Variants of an antibody Fv against an ArpU family transcriptional regulator from Bacillus

The target is an ArpU family transcriptional regulator from Bacillus, possibly one domain of it, and the binder is an antibody Fv made of a heavy-chain and a light-chain variable domain. Every structure and outcome described here is computed by a structure prediction model, and none has been tested by experiment. Residues are numbered sequentially along each chain as shown.

Target sequence: MKGDDKNHEIRFKQIERTLKYALDNDQRQIIELKYFGSEKVKDSYVYNELMIRRDSFYENKKIAIRLIATALGII

Starting design: VH: QVQLVQSGAEVKKPGSSVKVSCKVSGGSFSRRSTNWVRQAPGQGLEWMGRILPIFDITNYAQKFQGRVTITADESTSTAYMELSSLRSEDTAVYYCARQERPGGFDIWGQGTMVTVSS VL: DIQMTQSPSSLSASVGDRVTITCQASQDIDDDLNWYQHKPGKAPNLLISDATSLQTGVPSRFSGSGSGTHFTFTISSLQPEDIATYYCQHIGDDTPITFGQGTKLEIK

Predicted complex (target, then binder):
Amino acid sequence: MKGDDKNHEIRFKQIERTLKYALDNDQRQIIELKYFGSEKVKDSYVYNELMIRRDSFYENKKIAIRLIATALGII
Amino acid sequence: QVQLVQSGAEVKKPGSSVKVSCKVSGGSFSRRSTNWVRQAPGQGLEWMGRILPIFDITNYAQKFQGRVTITADESTSTAYMELSSLRSEDTAVYYCARQERPGGFDIWGQGTMVTVSS
Amino acid sequence: DIQMTQSPSSLSASVGDRVTITCQASQDIDDDLNWYQHKPGKAPNLLISDATSLQTGVPSRFSGSGSGTHFTFTISSLQPEDIATYYCQHIGDDTPITFGQGTKLEIK
């Protein structure tokens, strides 16, 4: 029980550092708008609301997810 | 269900400003943009601008750049549109609108009539 | 900015007629095109999103087609309650939101 709570806190800290220091502004906004709300949203909603071109959106999303996965030690 | 409730009708003199409110209930205020659209008598729909509160992103139509200011108050879930240096051609119904589902503006306020006359 | 040009500007038709309205975009917008109905005294009503997707509760006599720069909105059998002004709208990924100038539809 306590080991799981500590691991979750460590992972939150790693995600926070990645958002703040590794991702650029577009990458951060994409991740926060796509994943951090109470409901899932479609990719088209995100790139329309951020007014980011479709090709740039998918490239930045891919980079951001890779950076977060690396920070969490998944890849 | 999401509802948008706008402030009441206004009568203004040329050269003054008007500030219309749009209170959002039943949805995520900060994570959806609030758009402003107007229609002058005998004219079509005209997008004025929008705000996405979570990142404080605003965008204005070129026609209104410099005269329109769109703001948001997260604590009251209310968006505001202020139009300055009013002219008679600014007489219109002003709507707020939101995209709650992907695609288009599926939720609209009831509209606010602004009359600009001497 | 992308300009949206509707045709015709106004239209008069009889109940039961097939009605067609077109919208031309100044550049390729894929399927990022919506259609609205606007009746006097009411807020605009979204009928069709993404060029072809009919909104929930919208009668099946309404349809949309097209992609790229040429879009068509169709009412297969005009009803009296379809008196309104119809607008196309572009919402894109990196451009300002724009409406067409509207098409006023009347019965008769």

In its predicted pose, the starting design sits on two target helices and the loops that follow them. Heavy-chain R31 and R32, in CDR-H1, face the loop between the helices. The R31 side chain hydrogen-bonds to the backbone of target E32 and L33, while R32 forms a salt bridge with target E39 and rests against Y45. Heavy-chain S33 and R50 both engage target E49, R50 through a salt bridge. Heavy-chain F55, in CDR-H2, lies on Q29, E32 and L50 of the target. In CDR-H3, Q99 touches target Y45 and P102 touches K42. The light chain covers the far end, where D30 and D32 in CDR-L1 form salt bridges with target R54, and D93 and D94 in CDR-L3 sit near Y47, I52, R53 and R54. This design is the first current lead.

The first variant carries the mutations heavy-chain P102V/light-chain D93S. Its predicted affinity is higher, and it becomes the current lead. V102 gives up the contact P102 had with target K42, so the visible gains are on the light chain. D93 touched Y47 and hydrogen-bonded to I52 and R54; S93 lies against Y47 and M51, its backbone hydrogen-bonds to N48, and its side chain hydrogen-bonds to the backbone of I52. Serine's smaller, uncharged side chain may fit this stretch more easily, though the two mutations are not separated.

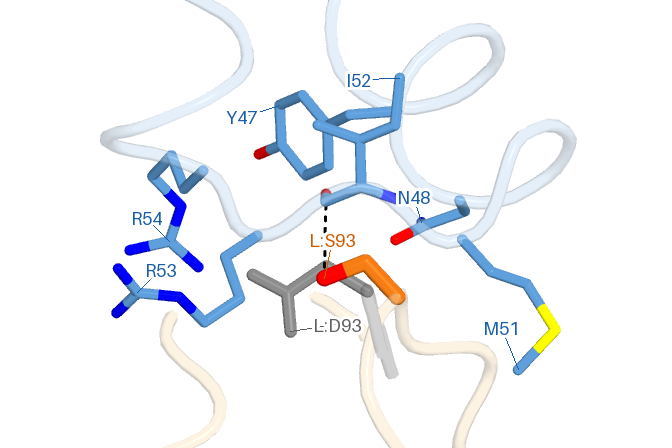
Light-chain D93S beside target Y47, N48, M51, I52, R53 and R54, with the old side chain in gray, the new one in orange and the target's residues in blue. Throughout, dashed lines are the polar contacts of just the one model drawn; a bond that most other predictions lack is treated as absent in the text.

Next comes heavy-chain V102P/light-chain P96Q. The predicted effect is neutral, and the current lead stays in place. P102, back again, rests against target V41 and Y45, where V102 has no lasting contact, and Q96 only grazes M51. Meanwhile light-chain S93 loses its contact with Y47 and its backbone hydrogen bond to N48. Gains in CDR-H3 and losses in CDR-L3 may simply offset each other.

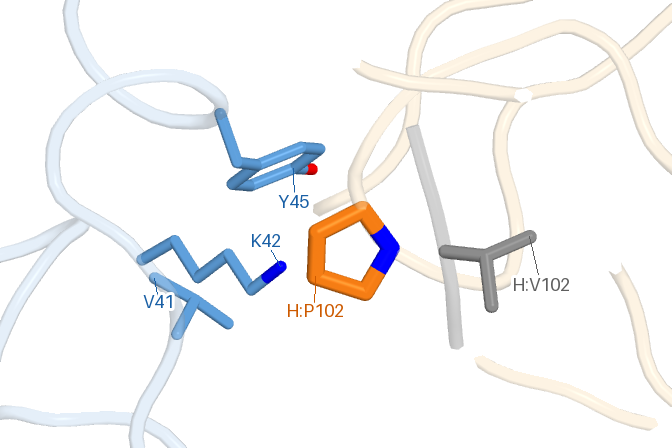
Heavy-chain V102P near target V41, K42 and Y45.

Another variant combines heavy-chain S33M/heavy-chain L52P. Together they are expected to reduce affinity sharply, so the lead is unchanged. In the lead, S33 hydrogen-bonds to target E49, and L52 lightly touches L33, E49 and L50. The model gives no reliable placement for the variant, so its new contacts cannot be read. One likely factor is that methionine is larger than serine and cannot offer a hydroxyl to E49.

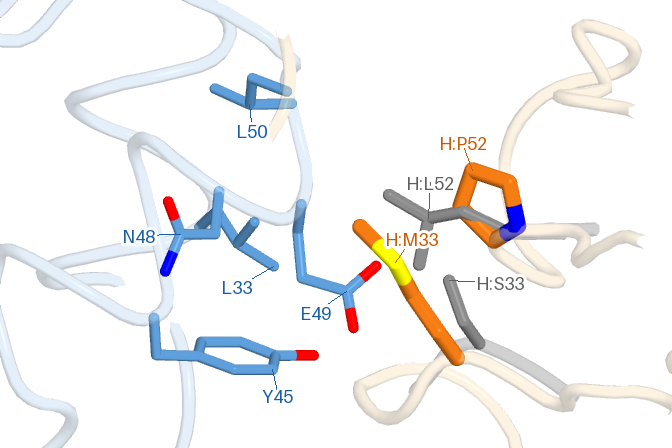
Heavy-chain S33M and L52P, laid onto the earlier design's pose, near target L33, Y45, N48, E49 and L50.

The mutations heavy-chain S33T/light-chain S93D are tried together on the same lead. The pair is predicted to be strongly harmful and is not carried forward. Again no dependable pose emerges. What is at stake is the S33 hydrogen bond to target E49 and the S93 contacts with Y47, N48, M51 and I52. Threonine keeps the hydroxyl but adds bulk, and aspartate restores a charge at position 93; the prediction does not say which matters more.

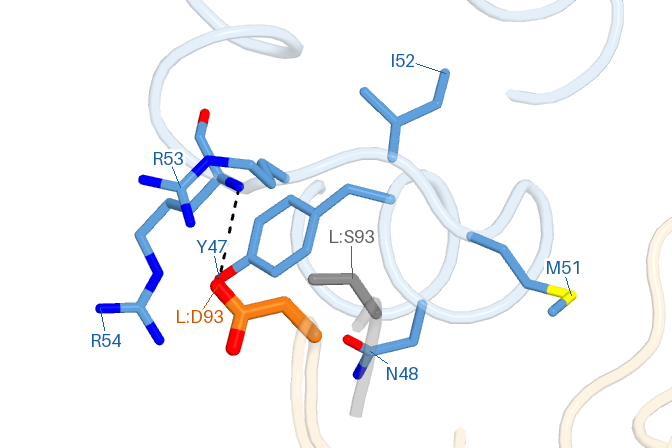
Light-chain S93D near target Y47, N48, M51, I52, R53 and R54.

Heavy-chain R32N/heavy-chain I57H changes CDR-H1 and CDR-H2 at once. Predicted affinity is lower, and the lead stands. R32 rests against target Y45, whereas the shorter N32 makes only slight contact with E39 and Y45. H57 does settle on L50, which I57 merely brushed, and R31 gains a hydrogen bond to the backbone of F36. These gains do not rescue the variant, possibly because asparagine lacks arginine's reach and its positive charge near acidic E39.

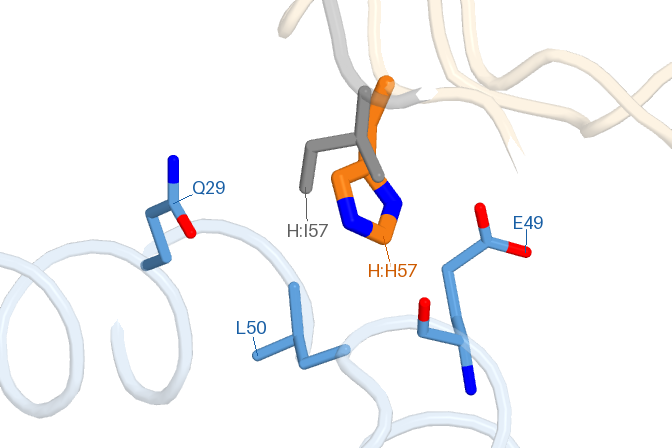
Heavy-chain I57H near target Q29, E49 and L50.

The variant heavy-chain F55A/light-chain G92Q is expected to reduce affinity by a large margin, leaving the lead as it was. F55 covers target Q29, E32 and L50, while A55 only skims Q29 and L50. Light-chain position 92 grazes N48 both before and after. Neighbouring heavy-chain L52, I54 and R101 pick up contacts, but R31 loses its hydrogen bond to the backbone of E32. The loss of the aromatic ring's surface is a plausible cause, though G92Q has not been tested apart from it.

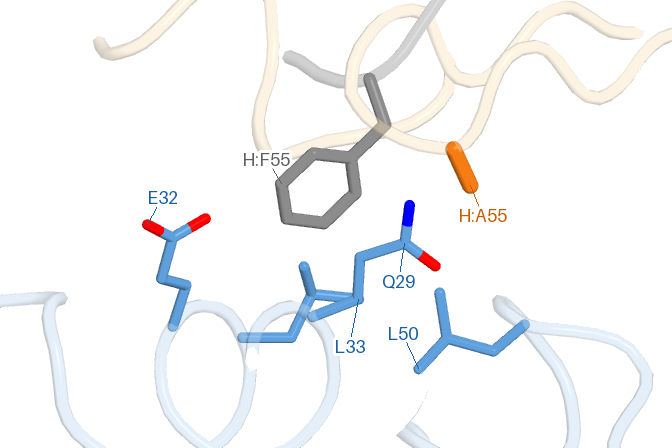
Heavy-chain F55A near target Q29, E32, L33 and L50.

Heavy-chain R31N/heavy-chain L52H follows. The predicted effect is strongly negative, and the lead does not change. In the lead, the R31 side chain hydrogen-bonds to the backbone of target E32 and L33 and lies along F36 and G37, while its own backbone bonds to Y45. L52 makes light contact with L33, E49 and L50. The variant has no trustworthy pose, so what replaces these contacts is unknown. Asparagine is probably too short to do the work of arginine here.

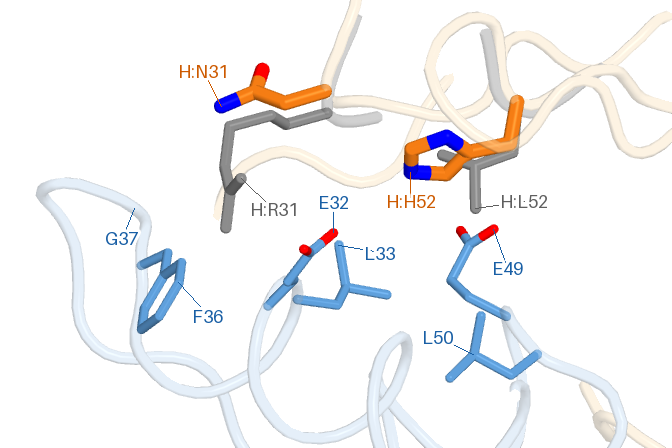
Heavy-chain R31N and L52H, laid onto the earlier design's pose, near target E32, L33, F36, G37, E49 and L50.

In heavy-chain Q99R/light-chain T95H, both mutations fall in the third CDR loops. The pair is expected to enhance affinity, and this variant becomes the current lead. Q99 rested against target Y45; R99 instead reaches E49 and forms a salt bridge with it. H95 lightly touches M51, where T95 had no lasting contact. There are costs, including a lost salt bridge between light-chain D50 and target K42. The new pairing of opposite charges at E49 is the clearest likely reason for the gain, but T95H may contribute.

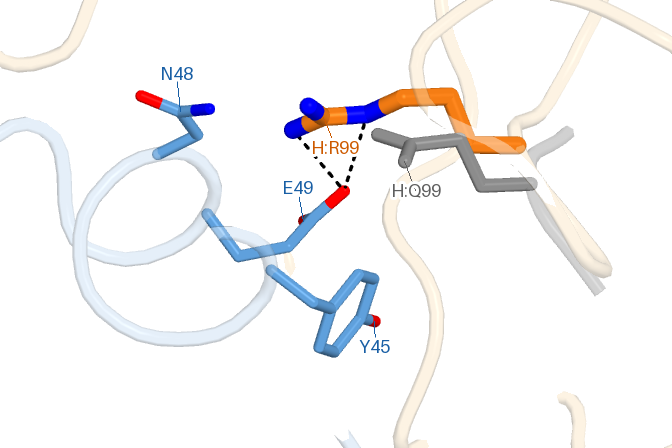
Heavy-chain Q99R near target Y45, N48 and E49.

Built on that lead, the next variant is heavy-chain R101N/light-chain P96Q. Predicted affinity is higher again, and the variant is carried forward as the lead. R101 had no lasting contact, but the N101 side chain hydrogen-bonds to the backbone of target K40 and K42 and rests against V41. Q96 only grazes M51. Light-chain D31 also gains a salt bridge with R54, while S93 gives up its backbone hydrogen bond to N48. A neutral, polar asparagine probably suits this lysine-flanked loop better than a positively charged arginine.

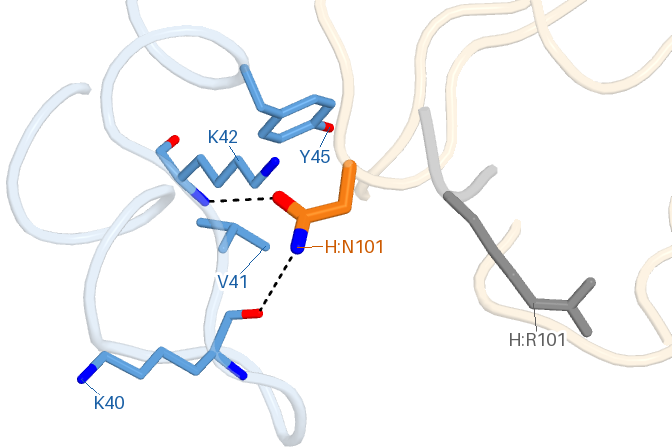
Heavy-chain R101N near target K40, V41, K42 and Y45.

Heavy-chain R50H/light-chain H95W is the next pair. It is predicted to be severely harmful, and the lead remains. R50 holds target E49 through a salt bridge and a side-chain hydrogen bond to its backbone, and also lies against M51. H50 keeps only the M51 contact. W95 still rests on M51, as H95 did, but N101 loses its contacts with K40, V41 and K42. Giving up arginine's firm positive charge opposite E49 is a likely part of the damage.

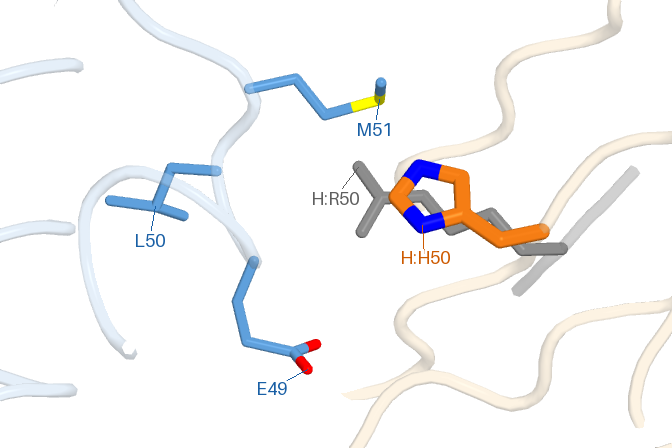
Heavy-chain R50H near target E49, L50 and M51.

Two neighbouring CDR-H3 residues change in heavy-chain E100S/heavy-chain N101M. Predicted affinity is lower, and the variant is set aside. E100 sits near target E39, an unfavorable meeting of like charges, and S100 removes that charge while lightly touching Y45. M101 rests against E39, V41 and Y45 but has none of N101's hydrogen bonds to the backbone of K40 and K42. Methionine's greasy side chain cannot replace that polar link, which may outweigh any relief at position 100.

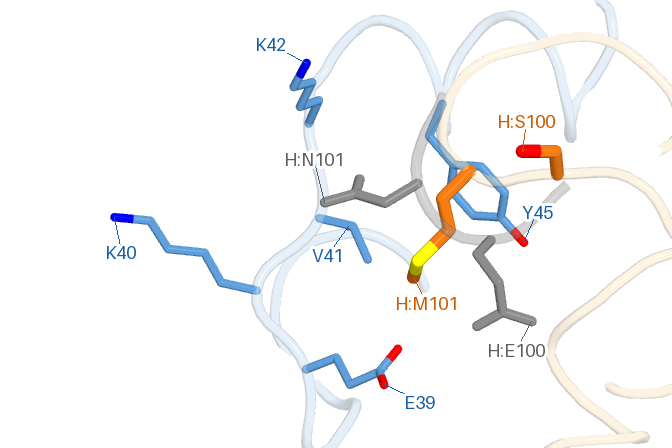
Heavy-chain N101M and E100S near target E39, K40, V41, K42 and Y45.

With heavy-chain F55N/light-chain D32H, the predicted effect is negative, and the lead is kept. N55 retains contact with target Q29 but not with E32 or L50. On the light chain, D32 loses its salt bridge with R54, and H32 lies against Y47 and R53 instead. D28 and D30 form new salt bridges with R53, yet these do not make up the difference. Both the smaller, polar residue at 55 and the missing acid at 32 could be to blame.

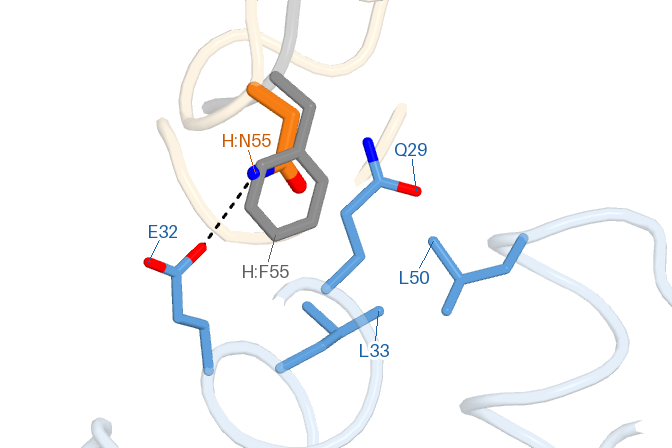
Heavy-chain F55N near target Q29, E32, L33 and L50.

Heavy-chain F55Y/heavy-chain I57Y places tyrosine at both CDR-H2 positions. It is predicted to be harmless but no better, so the lead stays. Y55 covers target Q29, L33 and L50 and adds a hydrogen bond to E32, while Y57 gains contact and a hydrogen bond with Q29. Elsewhere, R31 leaves G37, and N101 trades its side-chain hydrogen bonds to K40 and K42 for a backbone-to-backbone bond with K42. Tyrosine keeps an aromatic ring at 55, which may be why little is lost.

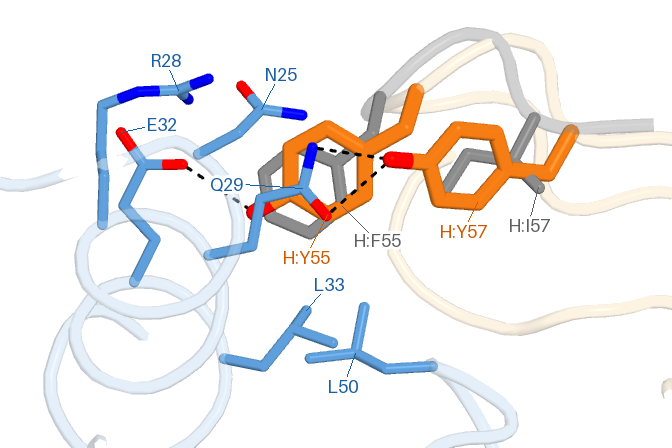
Heavy-chain F55Y and I57Y near target N25, R28, Q29, E32, L33 and L50.

Heavy-chain S33T/heavy-chain N101T is expected to reduce affinity greatly, and the lead is unaltered. T33 keeps the hydrogen bonds that S33 makes with target E49, so the contacts at that position do not explain the drop. T101 only brushes K42, losing N101's bonds to the backbone of K40 and K42 and its contact with V41. R50 also loses its salt bridge with E49. Threonine's shorter side chain may not reach as asparagine does.

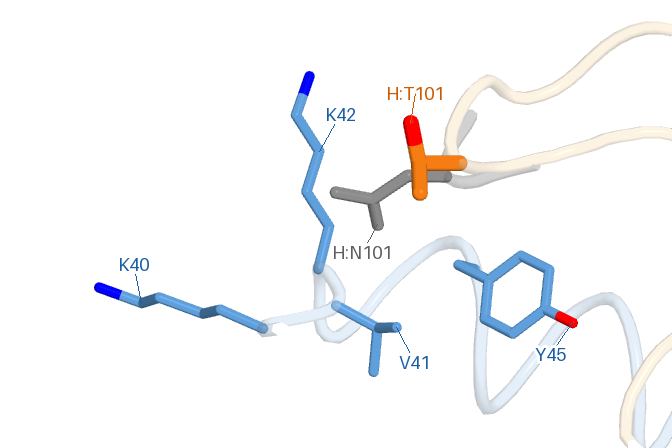
Heavy-chain N101T near target K40, V41, K42 and Y45.

The following variant is heavy-chain R31Q/light-chain D31W. Its predicted affinity is lower, and it does not displace the lead. Q31 keeps its backbone hydrogen bond to target Y45, but the side-chain bonds to the backbone of E32 and L33 are gone, as is contact with G37. W31 rests on R54 in place of D31's salt bridge. N101 also loses its contacts around K40 to K42. A neutral residue at each position is probably a poorer match than the charged one it replaces.

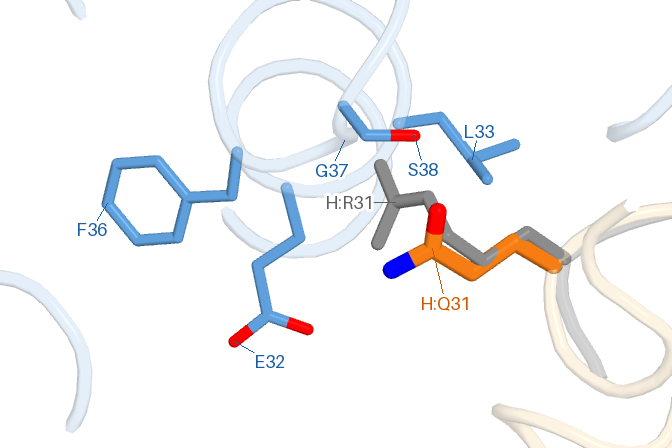
Heavy-chain R31Q near target E32, L33, F36, G37 and S38.

Heavy-chain S33L/light-chain D32P is then tried. It is predicted to be very harmful, and the lead holds. S33 hydrogen-bonds to target E49 through both backbone and side chain, and D32 forms a salt bridge with R54. The model finds no credible pose for the variant, so the fate of these contacts is unclear. Leucine has no polar group to offer E49, and proline has no charge for R54, so either could contribute.

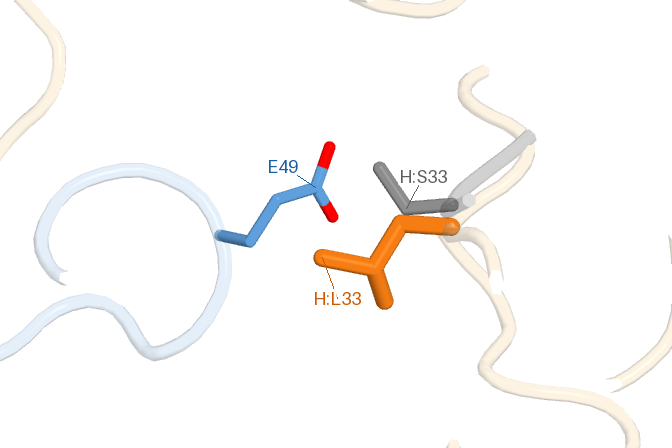
Heavy-chain S33L, laid onto the earlier design's pose, near target E49.

Heavy-chain R31I/heavy-chain E100W is expected to reduce affinity, and the lead is retained. I31 keeps only the backbone hydrogen bond to target Y45, losing the side-chain bonds to the backbone of E32 and L33. W100 rests against E39, where E100 had brought a like charge. N101 also loses its bond to the backbone of K40 and its contact with V41. Isoleucine's lack of polar groups may explain part of the decline, despite the new contact at position 100.

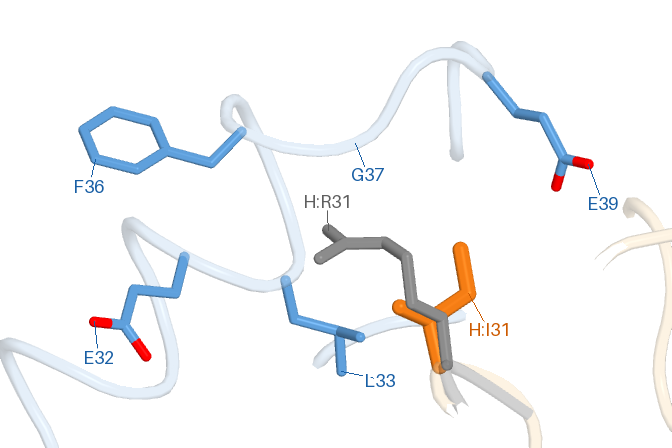
Heavy-chain R31I near target E32, L33, F36, G37 and E39.

Heavy-chain F55L/heavy-chain N101W brings a lower predicted affinity, and the lead is not replaced. L55 touches target Q29 and L33 but no longer E32 or L50, and W101 makes no lasting contact at all. R31 loses its bond to the backbone of E32, and R32 its salt bridge with E39. Leucine is greasy but not aromatic, and tryptophan is bulky where asparagine had bonded to the loop; both may count against the variant.

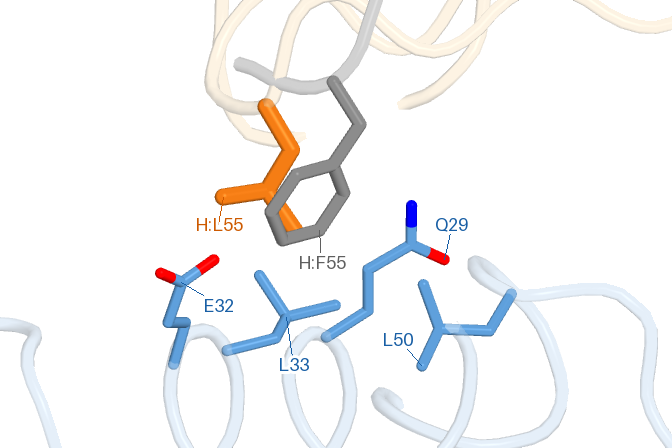
Heavy-chain F55L near target Q29, E32, L33 and L50.

The overall best design is therefore the variant that introduced heavy-chain R101N/light-chain P96Q. Relative to the start it carries heavy-chain Q99R, R101N and P102V with light-chain D93S, T95H and P96Q. Its predicted affinity is far higher than the starting design's, though confidence in its modelled interface is only moderate.

Best design: VH: QVQLVQSGAEVKKPGSSVKVSCKVSGGSFSRRSTNWVRQAPGQGLEWMGRILPIFDITNYAQKFQGRVTITADESTSTAYMELSSLRSEDTAVYYCARRENVGGFDIWGQGTMVTVSS VL: DIQMTQSPSSLSASVGDRVTITCQASQDIDDDLNWYQHKPGKAPNLLISDATSLQTGVPSRFSGSGSGTHFTFTISSLQPEDIATYYCQHIGSDHQITFGQGTKLEIK

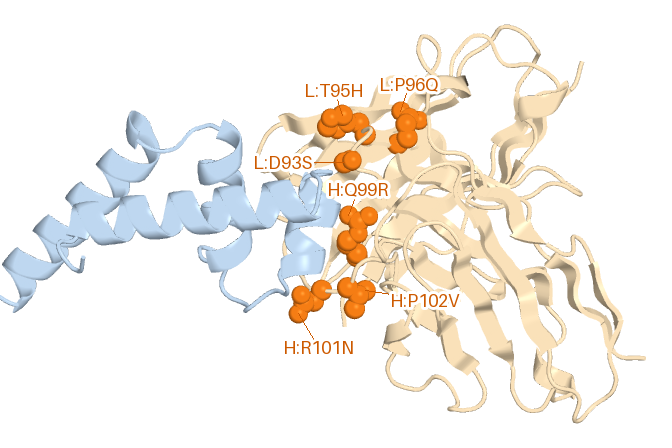
The whole final complex, with the target in pale blue, the binder in pale orange and the side chains that differ from the start shown as orange spheres.

What the predictions favor is a binder that meets this target's charges with opposite ones and keeps polar side chains where the target's backbone is exposed. Target E49 wants positive charge: heavy-chain R50 and R99 both form salt bridges with it, and the variant with histidine at 50 fares much worse. Heavy-chain S33 beside it is best left as serine, since every variant with methionine, threonine or leucine there is strongly disfavored, although each carried a second mutation. Heavy-chain R31 should stay a long, charged arginine that can reach the backbone of target E32 and L33; asparagine, glutamine and isoleucine all appear in weaker predicted variants. R32, near target E39 and Y45, also looks worth keeping.

At heavy-chain 55, facing target Q29, E32 and L50, the predictions favor an aromatic ring. Phenylalanine and tyrosine hold up, while alanine, asparagine and leucine come with losses. Heavy-chain 101 favors asparagine, which bonds to the backbone of target K40 and K42; methionine, threonine and tryptophan do not keep those bonds. On the light chain, acids at 31 and 32 suit target R54, and a small serine at 93 looks preferable to aspartate. Changes to heavy-chain L52 coincide with the loss of any reliable pose, so it is safer left alone. Removing heavy-chain E100's like charge near target E39 has not helped in the combinations tried. Because the mutations came in pairs, most of these lessons are patterns rather than isolated effects, and single changes at heavy-chain 33, 99 and 101 would be the most informative to examine next.